Designing a minibinder for a YozE SAM-like domain protein

A helical tyrosine, flanked in sequence by histidines, marks this site on a YozE SAM-like domain-containing protein from Bacillota. Tyrosine offers both a flat ring for packing and a hydroxyl for hydrogen bonding.

Target: MIKNGRPYTNENGFVDEALITEHSDEEIAAVDGWIRKNVRTGKKILHGHTSYGMKHMLEHDTGIYLTNNEFKDAMLLAGYQPVNPKDLNWKYRIELTREINDNPSPFFHWVRKYEMDATPCGDFVRDMLHDFEFPILAEHDIIARYLGRIGACSGAVEAFEELWRDYAGETD

Starting minibinder, 69 residues: MLSLEEQAAEVKRQYRELSRAYYQIRRRYGGKMSDEQLEAVAEVYHKDAAVFSKEEAELNRLIKEEAAQ

Backbone model:
Amino acid sequence: MIKNGRPYTNENGFVDEALITEHSDEEIAAVDGWIRKNVRTGKKILHGHTSYGMKHMLEHDTGIYLTNNEFKDAMLLAGYQPVNPKDLNWKYRIELTREINDNPSPFFHWVRKYEMDATPCGDFVRDMLHDFEFPILAEHDIIARYLGRIGACSGAVEAFEELWRDYAGETD
Amino acid sequence: MLSLEEQAAEVKRQYRELSRAYYQIRRRYGGKMSDEQLEAVAEVYHKDAAVFSKEEAELNRLIKEEAAQ
Repeated sequence: MIKNGRPYTNENGFVDEALITEHSDEEIAAVDGWIRKNVRTGKKILHGHTSYGMKHMLEHDTGIYLTNNEFKDAMLLAGYQPVNPKDLNWKYRIELTREINDNPSPFFHWVRKYEMDATPCGDFVRDMLHDFEFPILAEHDIIARYLGRIGACSGAVEAFEELWRDYAGETD
Repeated sequence: MLSLEEQAAEVKRQYRELSRAYYQIRRRYGGKMSDEQLEAVAEVYHKDAAVFSKEEAELNRLIKEEAAQ
């Protein structure tokens, strides 16, 4: 629930009032940065992730452990309101960068068969699958522009173009 | 016998496996699902995830009680 504008958790007598301010300034900045990078306002309730799931995603990405209540606090401070503050695990009307890509392009689906290859193409596919910002809904020109924006090395760009040529040849 | 901290770490590991399985389904098949189908799959996942959320909260309570002794 929300108490004095801040999250407050009581589950079977266990009370968690811990706020994001329990952490160092460096950790607070990293958490805020993670939220800004990964979370966008949306019209629909986000399927599949609550505050509890997102705190684990944050820990995986940053190494920073937050309690559920601390993560809820960080989200409130970032401007994200829960759908129902009485829930133990808060749902939000948001989109995650990963879930913007819920409907992967045919290329993204097709290329996964190379995930285990010990080749530059396999390296590209593994990097793509671990890249939270990769535009998996996109076609060639958007992906190529993305790779340019992030400064991908020439070997990665060449691997992408090779995979795309093979993909386009199979679909022709 | 696992300490309370080790039990909390095991709950986190089990949640990560559940989350990974759900995420793979969304990435592989999510583009073929309607909004209603995505909600239904999410509901099952949330129900299972709530078990881990409750277990973590209970372990945190027990850890605090042990430290106060």

All structures and binding outcomes here are computed rather than measured. Each mutant is compared with the parent sequence, the best design so far. Residues belong to the binder unless marked as the target's.

1. Upon substitution of E39D, A42L and R61K in helix 2, the complex is predicted to form less readily. Neither design has a reliable placement on the target, so contacts cannot explain the loss. The parent sequence stands.

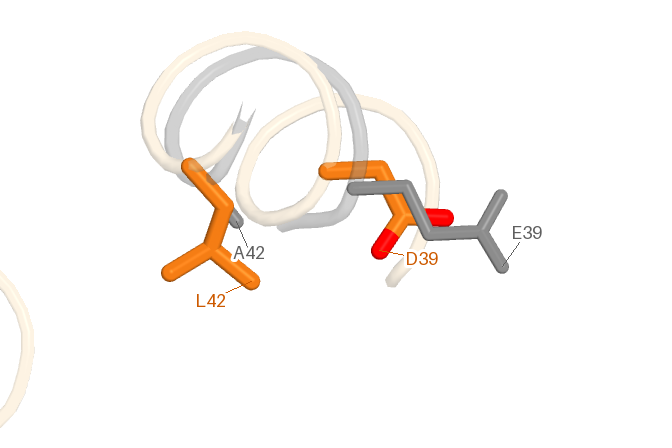
E39D and A42L, with old side chains gray and new ones orange; target residues, blue elsewhere, are too distant to draw. The close-ups each come from a single predicted structure, whose polar contacts are dashed; only those that persist from model to model count as bonds in the text.

2. The computed verdict on Y45S is reduced binding. Serine removes an aromatic ring from helix 2, but with both poses uncertain, no lost contact can be identified. Y45 stays.

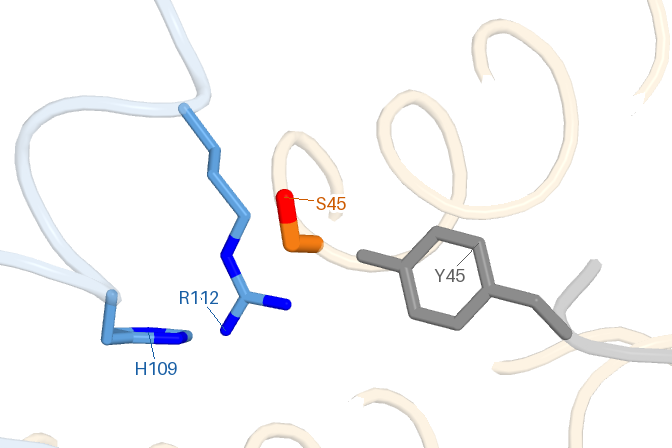
Y45S, with target H109 and R112.

3. In this binder, Y15L is predicted to reduce binding. A branched side chain replaces a ring on helix 1, and again neither design docks clearly enough to show why it matters. Y15 stays.

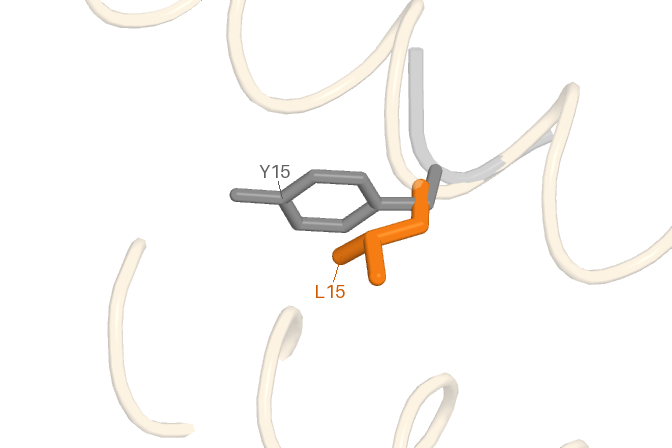
Y15L, with no target residue near enough to draw.

4. If F52L were made, binding would be expected to improve. The binder now takes a defined pose, with L52 on helix 2 grazing target Y52. So light a contact explains little, though leucine may fit where phenylalanine is too bulky. This mutant becomes the parent sequence.

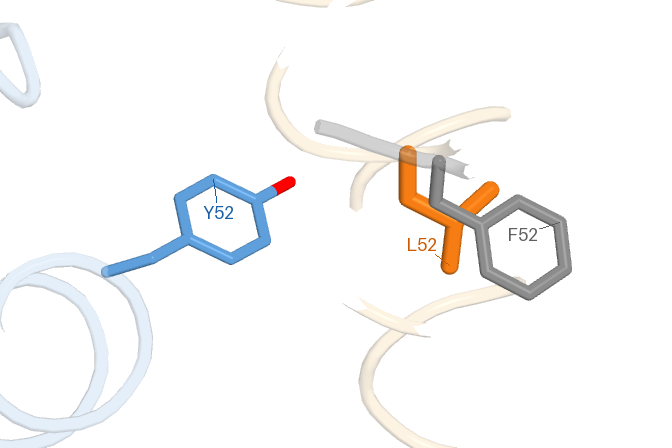
F52L, with target Y52.

5. Upon the Y15W substitution, the modelled complex forms far less readily. Y15 rests against target Y52 and H56, whereas the mutant has no dependable pose. Since leucine also fares worse, the position seems to need tyrosine's particular shape or hydroxyl, beyond mere hydrophobic bulk. Y15 is retained.

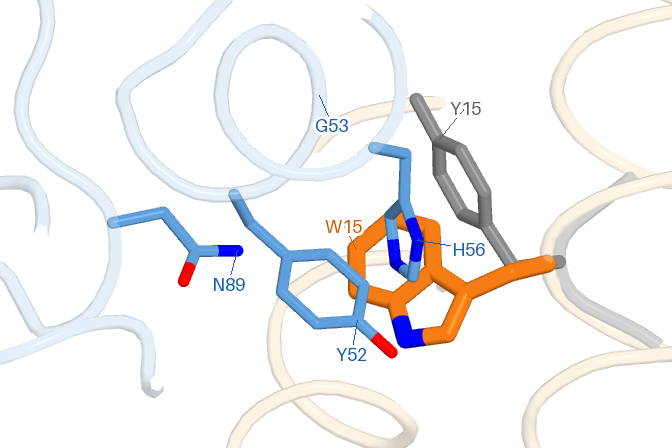
Y15W, with target Y52, G53, H56 and N89.

6. The predicted verdict on S53E with A57L, both in helix 2, is greatly improved binding. Like serine, E53 touches target Y52 and L88 and hydrogen-bonds to target N89, but it also reaches target N68, whose amide is a natural hydrogen-bond partner for a carboxylate. L57 meets target F14 and D16, where alanine has no lasting contact. Longer reach plausibly helps, though neither substitution can be credited alone. Both are carried forward.

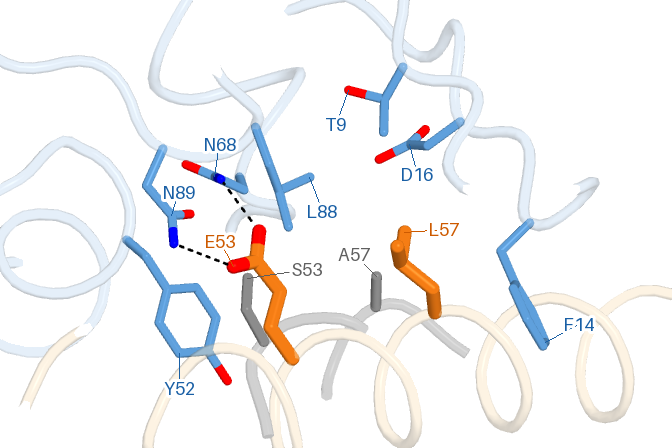
S53E and A57L, with target residues including F14, D16, Y52, N68, L88 and N89.

7. In this binder, Y15T, Y22K and E39N together sharply reduce predicted binding. In the parent sequence, Y15 lies against target Y52 and H56, Y22 brushes target G48, and E39 hydrogen-bonds to target H47. The mutant cannot be placed reliably. Losing the Y15 ring is a reasonable suspect, but the other substitutions may contribute. None is kept.

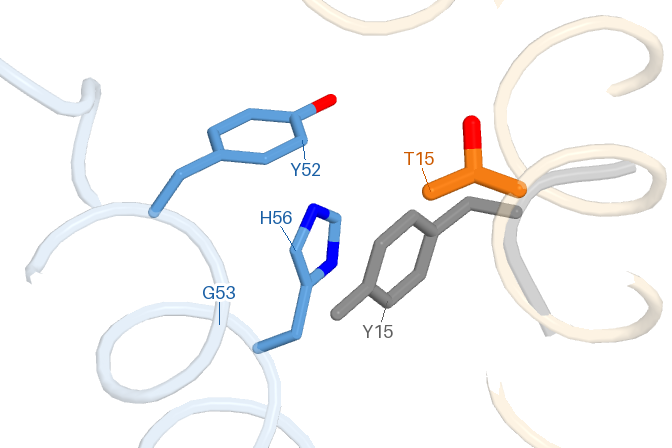
Y15T, with target Y52, G53 and H56.

8. If A49E were made, the prediction is that binding would improve. Alanine, on helix 2, touches only target Y52. Glutamate keeps that contact and hydrogen-bonds to target T50 and the backbone of target G53, while its own backbone bonds to target N89. It appears to satisfy polar groups that a methyl cannot. E49 joins the parent sequence.

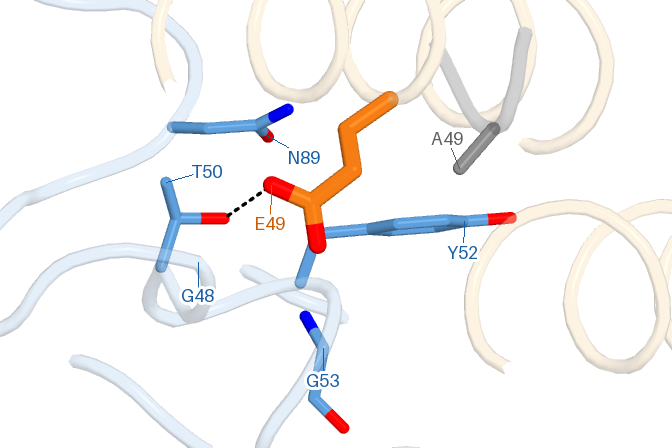
A49E, with target G48, T50, Y52, G53 and N89.

9. Upon substitution of R16H, Y23H and E58Y, the complex is predicted to form more readily. On helix 1, H23 preserves tyrosine's hydrogen bond to target H49 and adds one to the backbone of target G48, so the smaller ring may suit this loop. Position 16 shifts a glancing contact from target H60 to target H56, and position 58 meets target F14 either way. All three are kept, their separate effects unknown.

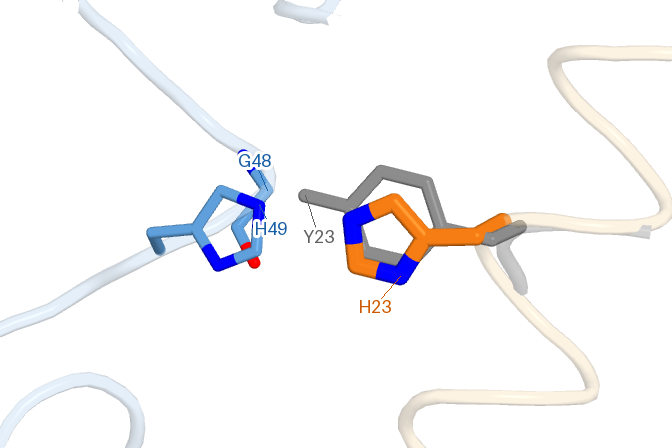
Y23H, with target G48 and H49.

10. The computed verdict on H46S with N60D, both in helix 2, is reduced binding. H46 hydrogen-bonds to target H47 and presses against target H47 and K91. Serine only skims that lysine, and the pose shifts. D60 retains asparagine's hydrogen bond to target Y65, which points toward H46S as the cause, although the added charge could matter too. Both are discarded.

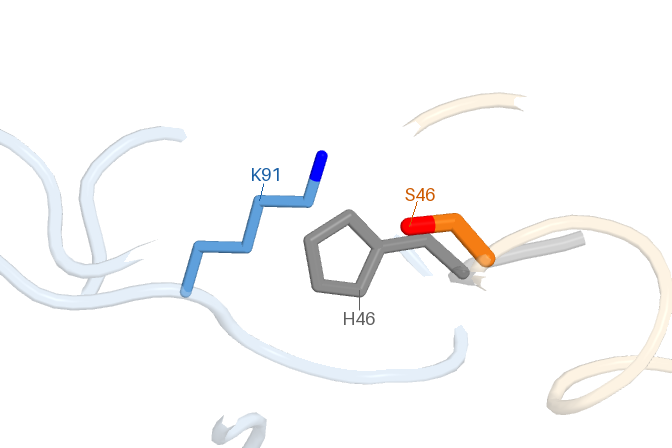
H46S, with target K91.

11. In this binder, A8L, K32R and L38K boost predicted binding. None of the original residues holds a stable target contact. Now L8 on helix 1 grazes target Y65, K38 on helix 2 remains unengaged, and R32 in the loop approaches target R112, a normally repulsive pairing. These contacts hardly explain the gain, which may be indirect: K12 now meets target Y65, and R28 hydrogen-bonds to target R112 and L129. All three enter the parent sequence.

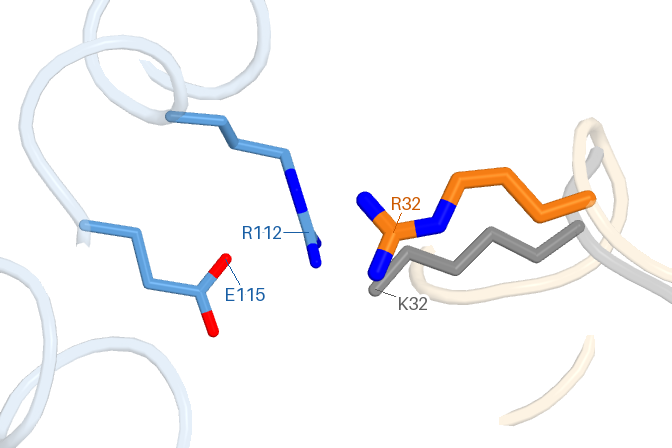
K32R, with target R112 and E115.

12. If H23S, R28M and E49S were made, binding would be expected to suffer. S23 releases target G48 and H49, M28 loses arginine's contacts with target F108, R112 and L129, and S49 keeps target Y52 but drops the hydrogen bonds to target T50 and N89. The pose shifts, and a new salt bridge from E43 to target K91 apparently cannot compensate. The parent sequence stands.

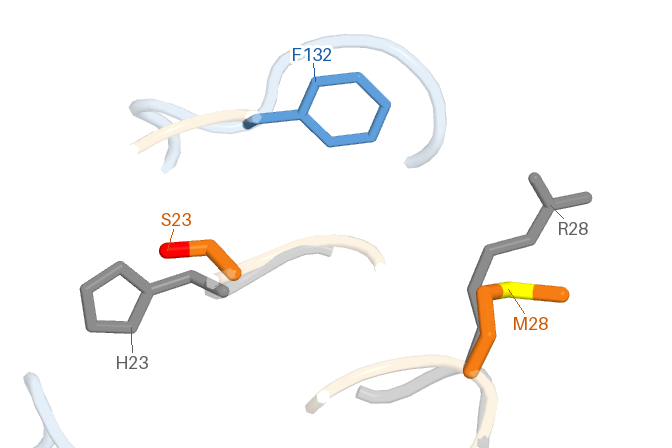
R28M and H23S, with target F132.

13. Upon substitution of Y15Q, H23Y and K54H, the modelled complex forms far less readily. No trustworthy pose remains. In the parent sequence, Y15 covers target Y52, G53 and H56, H23 bonds to target G48 and H49, and K54 on helix 2 pairs with target E11. Earlier designs dock with Y23, so the lost ring at 15 or the lost salt bridge seems the likelier cause. The mutant is dropped.

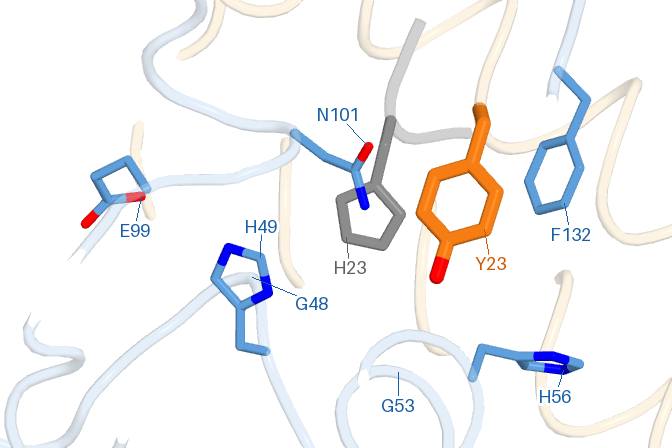
H23Y, with target residues including G48, H49 and F132.

14. The predicted verdict on Q24I, R28V and L52S is reduced binding. Position 24 on helix 1 moves from target F132 to target H130. V28 keeps its backbone bond to target R112 and still touches target L129, but loses the hydrogen bond there and the packing against target F108, perhaps for lack of reach. S52 stays against target Y52 and adds a backbone hydrogen bond. The effects cannot be separated, and none of the substitutions is kept.

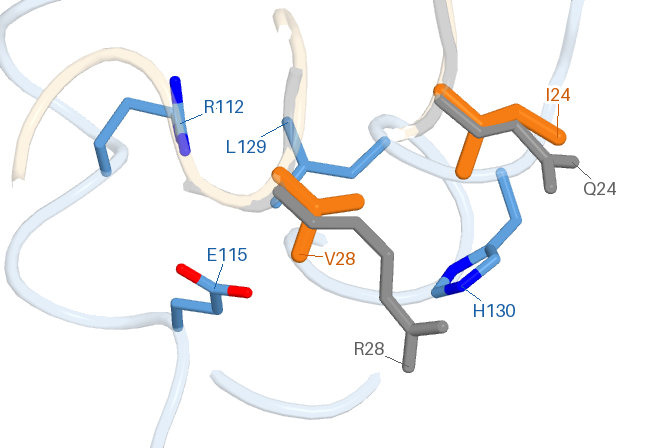
R28V and Q24I, with target R112, E115, L129 and H130.

15. In this binder, Y15W, R20K and N60T greatly reduce predicted binding. The parent sequence has the Y15 ring contacts, a salt bridge from R20 to target E133, and a hydrogen bond from N60 to target Y65. The mutant has no settled pose. Y15W alone has a similar effect in mutant 5, so this says little about the other two substitutions. All are discarded.

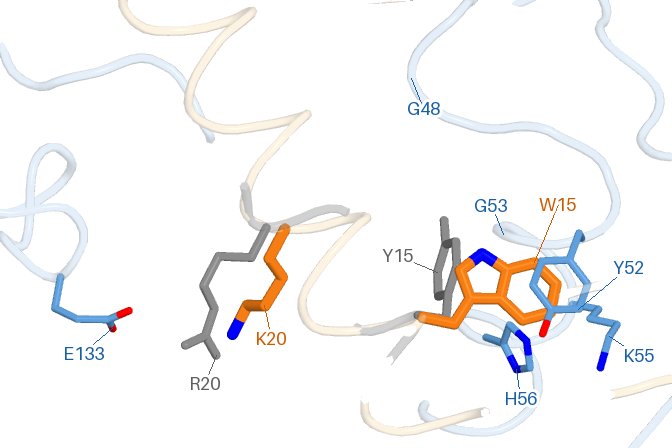
Y15W and R20K, with target residues including Y52, G53, H56 and E133.

The best design is mutant 11, predicted to bind far better than the start. It carries A8L, R16H, Y23H, K32R, L38K, A49E, F52L, S53E, A57L and E58Y.

Final sequence: MLSLEEQLAEVKRQYHELSRAYHQIRRRYGGRMSDEQKEAVAEVYHKDEAVLEKEELYLNRLIKEEAAQ

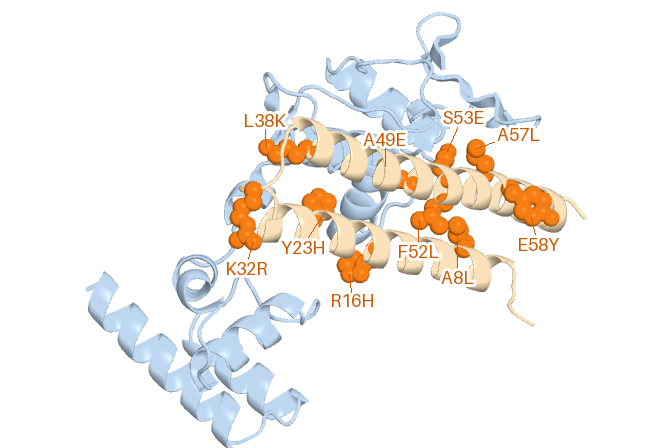
The final complex, with the target pale blue, the binder pale orange and substituted side chains as orange spheres.

The predictions favor a binder that surrounds target Y52, using tyrosine at 15, leucine at 52, and glutamates at 49 and 53 long enough to reach nearby hydrogen-bond donors. Single substitutions support the choices at 15, 49 and 52. Grouped substitutions suggest E53 with L57, histidines at 23 and 46 for the target's H47 to H49 loop, and a long arginine at 28 beside target F108 and L129. Modelled salt bridges, none tested alone, join K12, R20, R27, K54 and E56 to target E59, E133, D102, E11 and K55, respectively. The predictions disfavor shortening the side chains at 23, 28, 46 and 49 and, above all, replacing Y15, even with a larger aromatic ring.